# A nanobody against an ACB domain: aromatic surface and exposed charges

The site on this target, an ACB domain-containing protein, posed a problem of mixed chemistry. Its helices presented methionines, a leucine and several aromatic rings alongside lysines, while a nearby loop offered prolines and an aspartate. A binder had to cover the greasy surface without stripping water from charged groups and leaving them unpaired.

The target sequence was: MSDLKKQFEKAAKDIMSLADRPDNDTMLRLYGLYKQGSEGDVKGPKPGFFDFVGTAKYEAWEKMAGTDSEQAMKKYVDLVKKLVG

The starting nanobody (VHH) was: QVQLQESGGGLVQPGGSLRLSCAASGFPIIYDAMSWVRQAPEKGLEWVSTITEDGSSTYYKDSVKGRFTVSRDNAKNTLYLQMNSLKPEDAAQYYCARPKSSRDLRTTAGLDLRGQGTQVTVSS

A model of the two together, with the target as the first chain:
């Protein structure tokens, strides 16, 4: 359990070192998993209609609602490992 | 644990340059747009500049356009503000900040995280 949290934190650092930025869909999935793992279910009001990037980020996090935080951390770690090789 | 730490302020003559840095710890900035805001004595907090998550768009307050350049180095988890052609009216405490949403890219109203600031003084 504490080992998973350390892996999660390492993955968050590792993603910062990618030479090429992943595509937008991958970045949104990373964001959603990161927020679910670190903060749990989506919080706060949904952004307004014209906030396209904020809406996409909110929806990516919202899709993870109900996912156990440790499961989200594991999925995040696995996805980052695939991206960093 | 989550923290922003500004540095690089100082005393400069009008027309001079400074480069501010903002080191983030406890979270990766790669997922967030990042902003610079400032506060002069006896004035409210003023938005200065914002850079998007991927760095593809930058936004500036009209009075600093052409003089200031915002940038980010995601590998170092760091935000920068290059300030050239400094004027007395630019003297302020400068803060880096994380906006809550893309609607807050040009305001100070939607900031969910802000550092302690670094002082920029321009001799008159």
């Amino acid at each position: 359990m504490s080992d998973l949290k350390k892996q999660f934190e390492k993955a968050a650092k590792d993603i910062m070192s990618l030479a090429d930025r992943p595509d937008n869909d991958t970045m949104l999935r990373l964001y959603g998993l990161y927020k679910q793992g670190s903060e749990g279910d989506v919080k706060g009001p949904k952004p307004g209609f014209f906030d396209f990037v904020g809406t996409a980020k909110y929806e990516a996090w919202e899709k993870m609602a109900g996912t156990d935080s440790e499961q989200a951390m594991k999925k995040y770690v696995d996805l980052v490992k695939k991206l960093v090789g | 644990q989550v923290q922003l730490q500004e540095s690089g302020g100082g005393l400069v003559q009008p027309g001079g340059s400074l480069r501010l840095s903002c080191a983030a710890s406890g979270f990766p900035i790669i997922y967030d747009a990042m902003s610079w805001v400032r506060q002069a004595p006896e004035k409210g907090l003023e938005w200065v500049s914002t850079i998007t998550e991927d760095g593809s768009s930058t936004y500036y307050k009209d009075s600093v356009k052409g003089r200031f350049t915002v940038s980010r180095d995601n590998a170092k988890n760091t935000l920068y503000l290059q300030m050239n052609s400094l004027k007395p009216e630019d003297a302020a405490q400068y803060y880096c900040a994380r906006p809550k949403s893309s609607r807050d890219l040009r305001t100070t109203a939607g900031l969910d995280l802000r550092g302690q600031g670094t002082q920029v003084t321009v001799s008159s």

Nothing here was measured: the complexes were predicted, and effects on binding were computed from their interfaces. Residues are numbered sequentially along each chain rather than by an antibody convention.

In the starting model, the binder's CDR1 lay against the helices, with Pro28 on target Ala12, Met16 and Tyr34, and Ile30 on target Met27. In CDR2, Asp54 rested on target Arg21, while CDR3 met the loop around target Asp51. Both chains had a Tyr31, and the two touched. Each mutant was made from, and compared with, the best design up to that point, called the baseline.

## CDR3 beside the target's loop

The first mutant carried Ser101Pro, at a CDR3 serine that hydrogen-bonded to target Asp51. The predicted effect was positive, and this became the baseline. Pro101 only grazed target Tyr31, Pro47, Gly54 and Trp61. Elsewhere, binder Ala75 lost its backbone hydrogen bond with target Met16, and binder Arg98 came near the like-charged target Lys35. These contacts hardly explained a gain, although proline may have helped by restricting the loop's backbone.

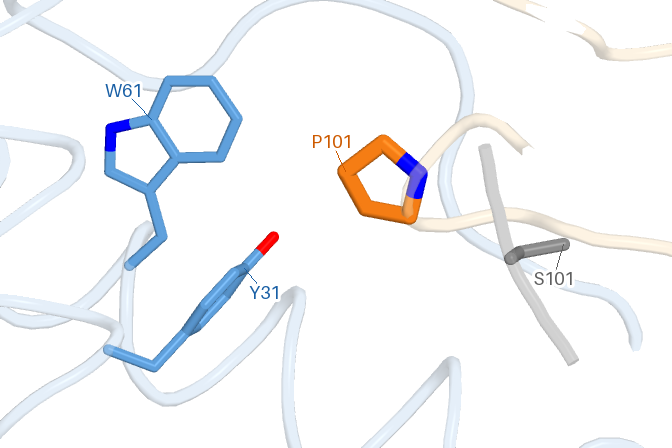
Ser101Pro near target Tyr31 and Trp61, with the old binder laid onto the new pose, the old side chain in gray, the new one in orange and target residues in blue. In every panel, a dashed line is a polar contact in that particular model; the description keeps to bonds found in a majority of the models.

## Around target Lys57

Glu53Thr replaced a CDR2 glutamate that formed a salt bridge with target Lys57. The modelled interaction got much weaker, and the binder could no longer be placed reliably. Threonine is short and neutral, so the loss of the charge pair was the likely cause.

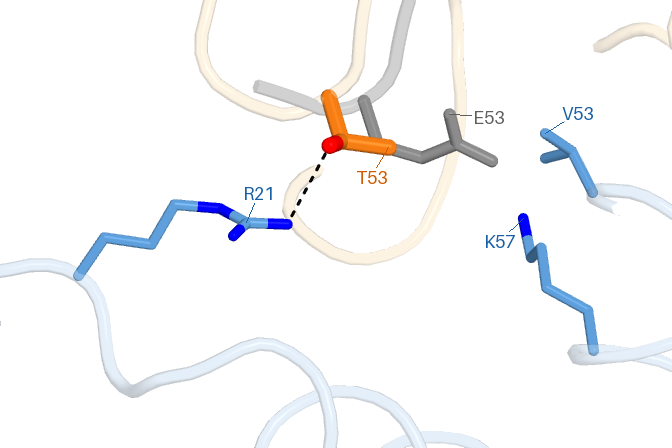
Glu53Thr with target Arg21, Val53 and Lys57.

Tyr31Trp and Asp32Glu were made together in CDR1. Binder Tyr31 had nestled among target Met27, Leu30, Tyr31, Tyr34 and Tyr76, with a hydrogen bond to Tyr76 and a backbone hydrogen bond to target Lys57. Binder Asp32 had a salt bridge to that same lysine. The result was a large predicted loss, with no trustworthy arrangement of the complex. Both edits enlarged a side chain while keeping its general character, which suggested a tight fit, though either could have been responsible.

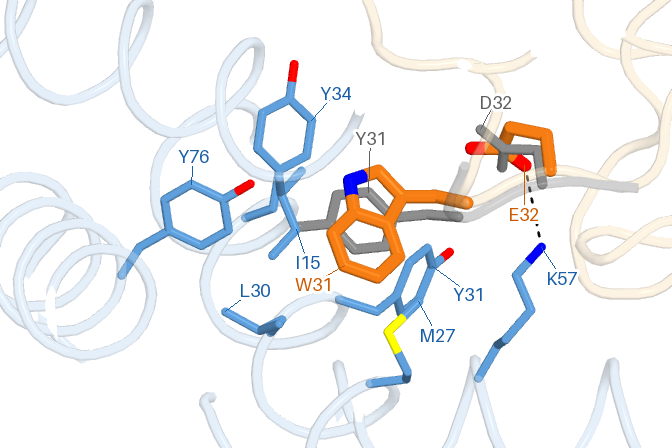
Tyr31Trp and Asp32Glu among target Met27, Leu30, Tyr31, Tyr34, Lys57 and Tyr76.

Asp32Asn alone swapped the binder carboxylate that paired with target Lys57 for an amide. It was predicted to weaken binding severely, and the binding mode became uncertain. Asparagine is nearly the same shape as aspartate, so the charge, or the ability to accept hydrogen bonds on both branches, probably mattered.

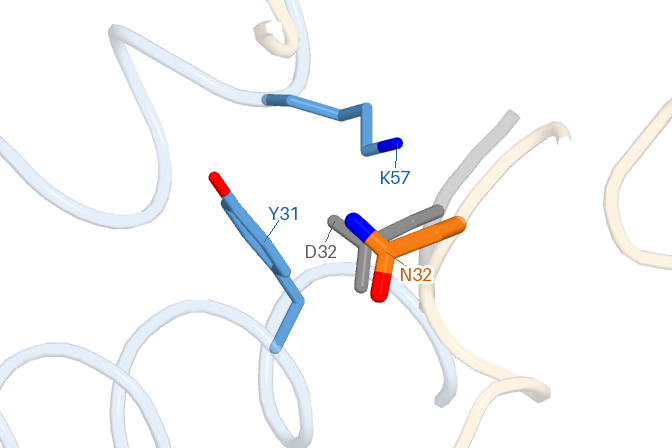
Asp32Asn beside target Tyr31 and Lys57.

Next door, Ala33Trp put an indole where the binder's alanine had just brushed target Lys57. This mutant was a far poorer predicted binder and gave no dependable contacts to inspect. A ring that large may have crowded the lysine and the acids gathered around it.

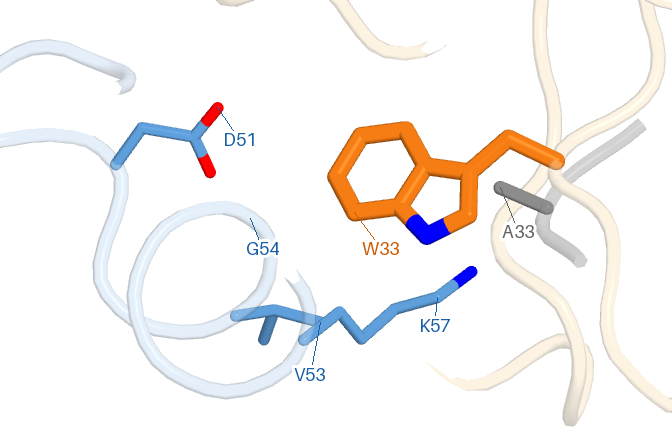
Ala33Trp with target Asp51, Val53, Gly54 and Lys57.

Glu53Asp shortened the CDR2 partner of target Lys57 by one methylene while keeping its charge. The predicted effect was strongly negative, and the model did not settle on a pose. Taken with the threonine result, this suggested that binder position 53 needed reach as well as charge.

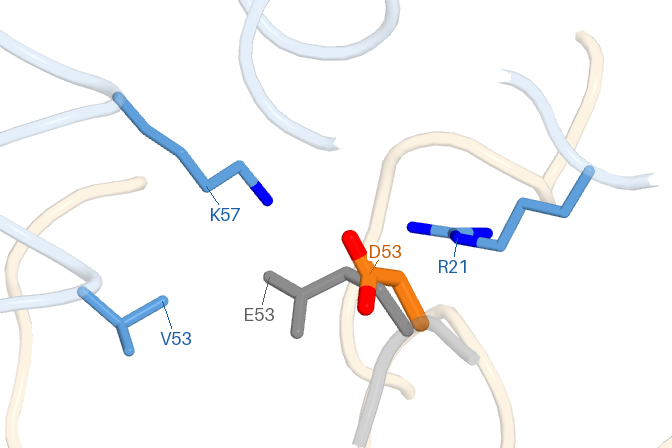
Glu53Asp with target Arg21, Val53 and Lys57.

## The flanks of CDR3

Pro99Val and Thr108Val changed two CDR3 residues that had no consistent contact with the target. Together they gave a predicted gain, and both joined Pro101 in the baseline. Neither valine made steady contact either, but binder Glu53 now packed against target Lys57 as well as pairing with it, and binder Arg103 gained a salt bridge to target Asp51. The effect was presumably indirect, through the shape of the loop, and could not be assigned to either edit alone.

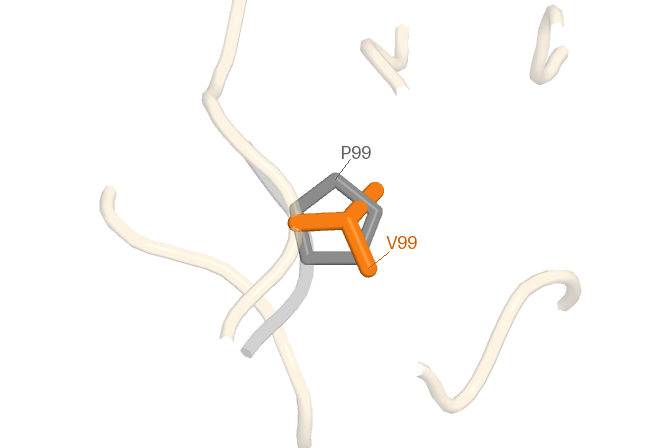
Pro99Val, with no target residue close enough to be drawn.

## CDR1 against the helices

Tyr31Val removed the binder ring that lay among target Met27, Leu30, Tyr31, Tyr34 and Tyr76. A large predicted loss followed, and the nanobody's position became unreliable. Valine is hydrophobic, but it was probably too short to fill the space, and its side chain could offer no hydrogen bond to target Tyr76.

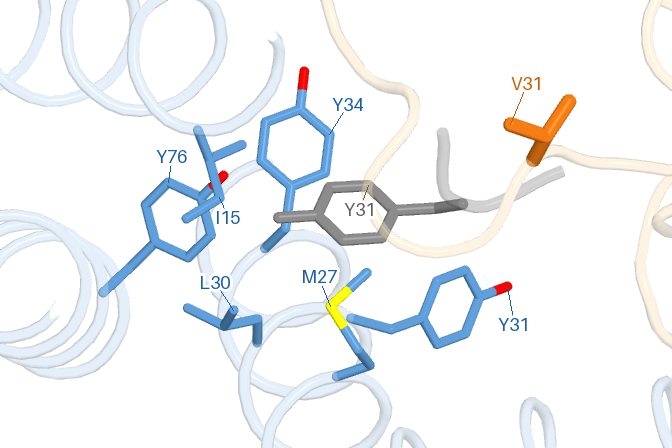
Tyr31Val among target Ile15, Met27, Leu30, Tyr31, Tyr34 and Tyr76.

Another mutant paired Tyr31Phe with Glu53Asp, taking the hydroxyl from the binder residue that bonded to target Tyr76 and shortening the acid that met target Lys57. The modelled interaction became far weaker, with no convincing pose. Because Glu53Asp had already been very damaging in an earlier baseline, this said little about whether phenylalanine alone would have been tolerated.

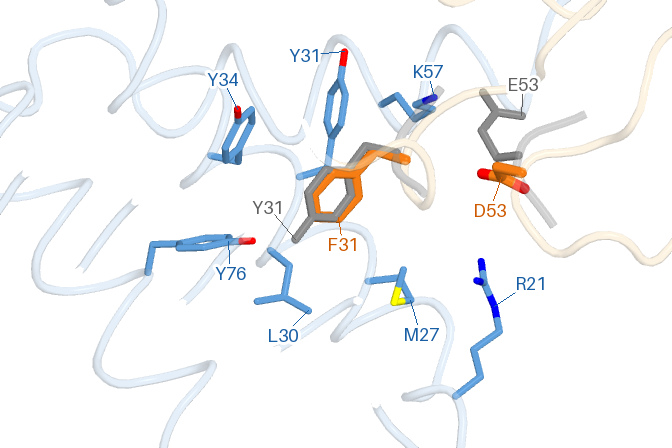
Tyr31Phe and Glu53Asp with target Arg21, Met27, Leu30, Tyr31, Tyr34, Lys57 and Tyr76.

Tyr31Arg was also combined with Glu53Asp, again altering the binder's contacts with the tyrosine-lined pocket and with target Lys57. The pair was predicted to weaken binding greatly, and no reliable complex emerged. Burying a guanidinium group beside methionine and leucine would plausibly be costly, but the shortened acid could have accounted for the result by itself.

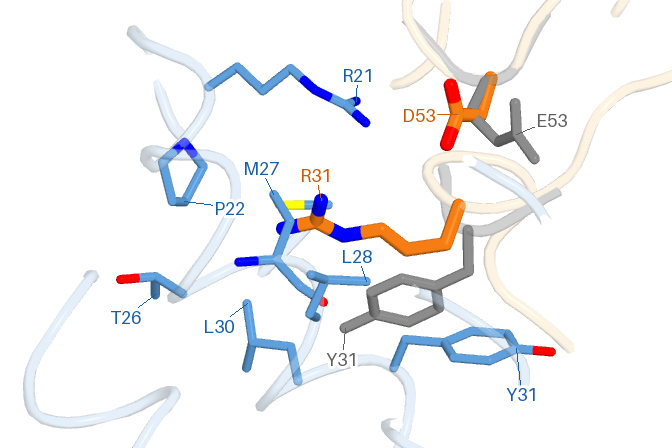
Tyr31Arg and Glu53Asp, laid onto the earlier design's pose, with target Arg21, Met27, Leu30 and Tyr31 among the residues drawn.

## The CDR3 and CDR1 sides of the interface

Ser102Ala removed a hydroxyl from CDR3. That serine had hydrogen-bonded to target Asp51 in the starting design, but in the current baseline it only skimmed target Pro45 and Pro47. The mutant was a much poorer predicted binder. Ala102 sat against target Pro47, while binder Arg103 lost its packing on target Asp51. The serine may have helped to position its neighbour, a role that its own light contacts would not have revealed.

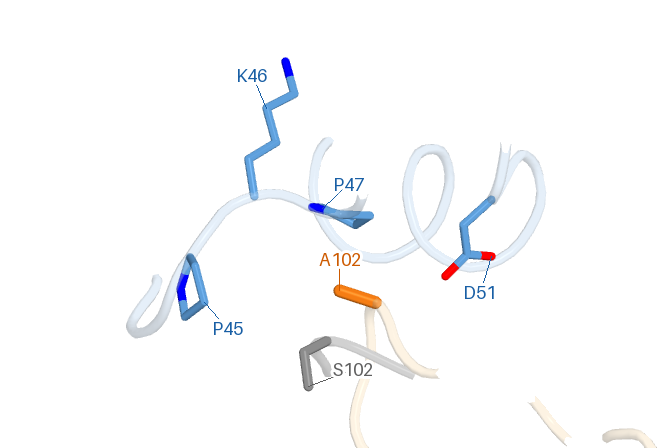
Ser102Ala beside target Pro45, Lys46, Pro47 and Asp51.

Asp32Phe and Arg103Leu edited both loops at once. By now, binder Asp32 made only glancing contact with target Tyr31 and Lys57. Binder Arg103 lay against target Asp51 and Val53 and formed a salt bridge with the aspartate, although it was also near the positive charge of target Lys57. The predicted effect was heavily negative, and the interface was left undefined. Replacing two charged residues with hydrophobic ones probably deprived target charges of partners, but the share of each edit was unknown.

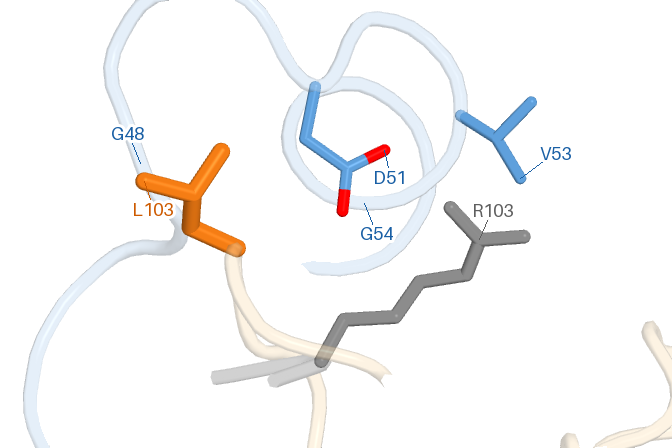
Arg103Leu, laid onto the earlier design's pose, with target Gly48, Asp51, Val53 and Gly54.

Arg103Leu was then combined with Tyr31Lys, replacing both the binder's partner for target Asp51 and its ring in the helical pocket. This brought a large predicted loss, without a credible pose. An amine in a largely nonpolar pocket and a missing salt bridge were each plausible causes, and this mutant could not separate them.

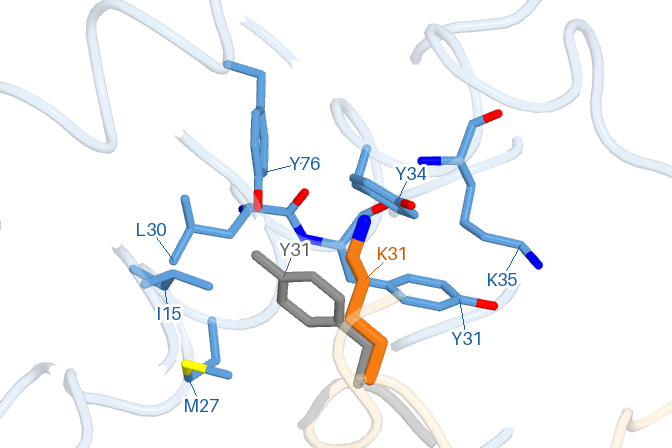
Tyr31Lys, laid onto the earlier design's pose, among target Met27, Leu30, Tyr31, Tyr34, Lys35 and Tyr76.

Arg106Tyr changed a CDR3 residue with no persistent target contact. Predicted binding was essentially unchanged, and the baseline kept its arginine. The tyrosine found no steady partner either, so this side chain probably lay outside the working interface.

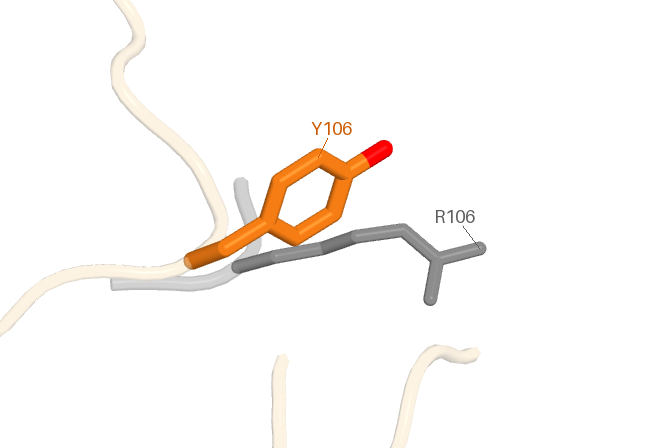
Arg106Tyr, with no target residue near enough to be shown.

Arg103Tyr was a single edit of the binder arginine that touched target Val53 and paired with target Asp51. The modelled interaction weakened sharply, and the binder's placement became doubtful. Tyrosine can pack and hydrogen-bond but has no positive charge, suggesting that the salt bridge was worth more than any relief from repulsion by target Lys57.

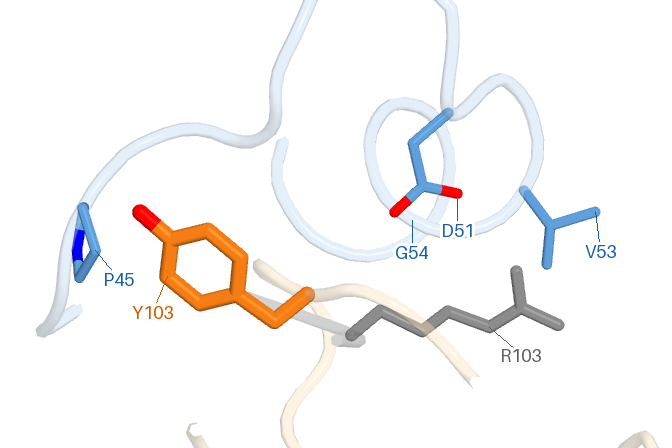
Arg103Tyr with target Pro45, Asp51, Val53 and Gly54.

Tyr31Leu put an aliphatic side chain longer than valine where the binder's tyrosine had met target Met27, Leu30 and the surrounding rings. It made a far poorer predicted binder, for which no pose could be trusted. As with valine, hydrophobicity alone seemed insufficient. The pocket probably favored a flat ring, a hydrogen bond to target Tyr76, or both.

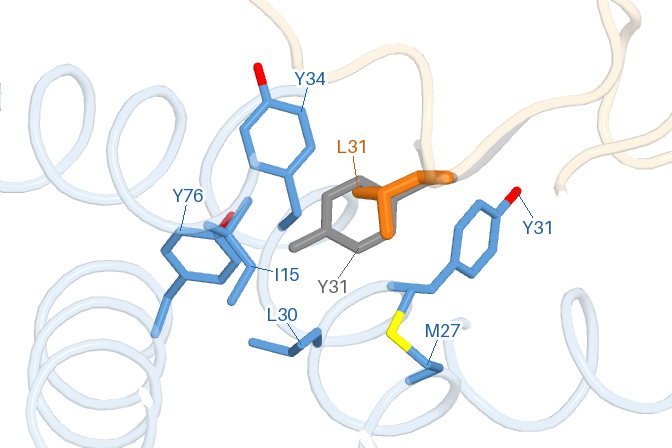
Tyr31Leu among target Ile15, Met27, Leu30, Tyr31, Tyr34 and Tyr76.

Phe27Trp and Pro101Ile enlarged a residue in each loop. Binder Phe27 had lightly touched target Met16 and Tyr34, and binder Pro101 had by this stage settled against target Trp61. The predicted loss was large. Trp27 only brushed target Tyr34, whereas Ile101 packed against target Pro47, Gly54, Tyr58 and Trp61. Binder Asp32 regained its salt bridge to target Lys57, while binder Glu53 lost its packing on that lysine. The contacts gave no clear account of so large a drop. Lost proline rigidity or strain from the tryptophan might have contributed.

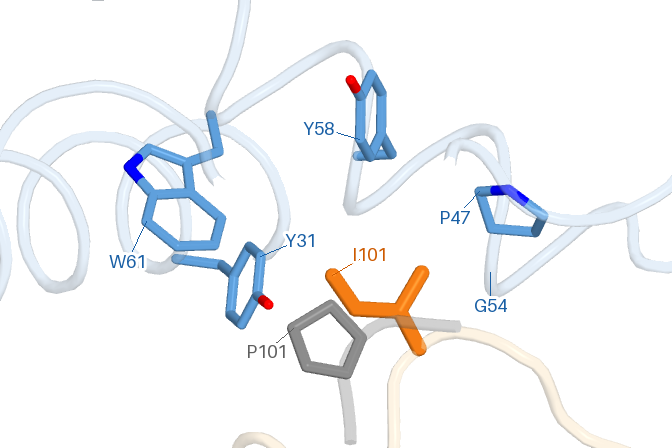
Pro101Ile with target Tyr31, Pro47, Gly54, Tyr58 and Trp61.

## The return strand of CDR3

Ala109Glu added an acid at a binder position with no regular target contact. The edit was predicted to strengthen binding and was carried forward. Glu109 made no steady contact itself, but binder Ser102 now rested firmly on target Pro45. The glutamate may have adjusted the conformation or charge balance of this rather basic loop, though the contacts did not establish how.

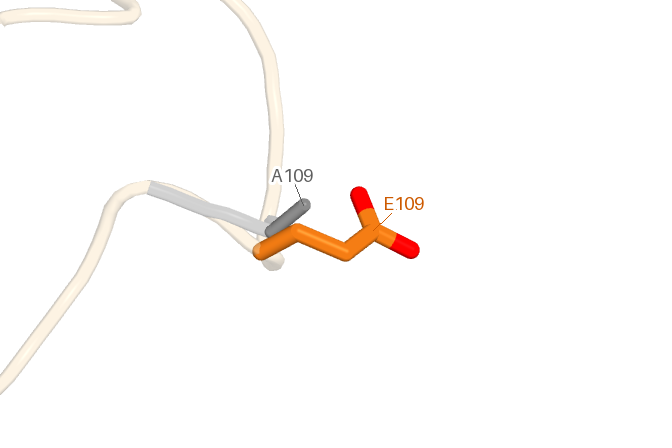
Ala109Glu, with no target residue close enough to appear.

## The interface as a whole

The best design carried Pro99Val, Ser101Pro, Thr108Val and Ala109Glu, all in CDR3. It was a far better predicted binder than the starting nanobody, and its interface was modelled with confidence.

Its sequence was: QVQLQESGGGLVQPGGSLRLSCAASGFPIIYDAMSWVRQAPEKGLEWVSTITEDGSSTYYKDSVKGRFTVSRDNAKNTLYLQMNSLKPEDAAQYYCARVKPSRDLRTVEGLDLRGQGTQVTVSS

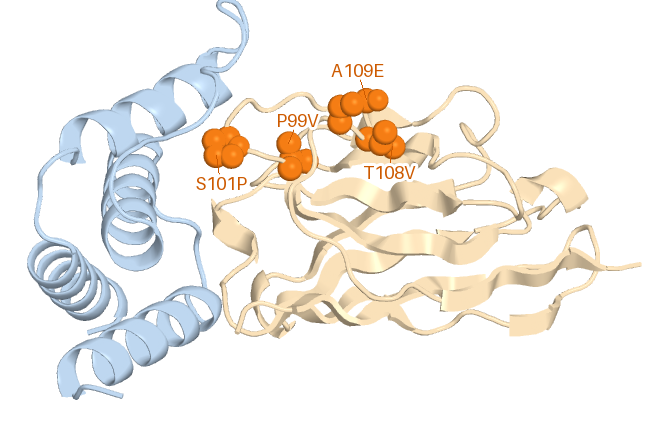
The whole final complex, with the target in pale blue, the binder in pale orange and the side chains that differ from the start as orange spheres.

The predictions favored a tyrosine at binder position 31, filling the pocket of target Met27, Leu30, Tyr31, Tyr34 and Tyr76 and hydrogen-bonding to Tyr76. Valine and leucine were poor substitutes, and the other replacements appeared only in losing pairs of edits. Binder Pro28, Ile30, Asp54 and the framework residue Asn77 supplied further packing, but were never varied.

Beside the pocket, the models favored well-placed charges on the binder: a full-length glutamate at 53 for target Lys57, an arginine at 103 for target Asp51, and an aspartate at 32, although its salt bridge did not persist. They also preferred a small residue at 33, proline at 101 against target Trp61, and serine at 102 against target Pro45.

The changes to avoid, by these predictions, were neutralizing or shortening those charged side chains, removing the ring at binder position 31 or the hydroxyl at 102, and adding bulk beside target Lys57. The predicted gains came from CDR3 positions with little or no direct contact afterwards, which probably helped to present the side chains that were already there.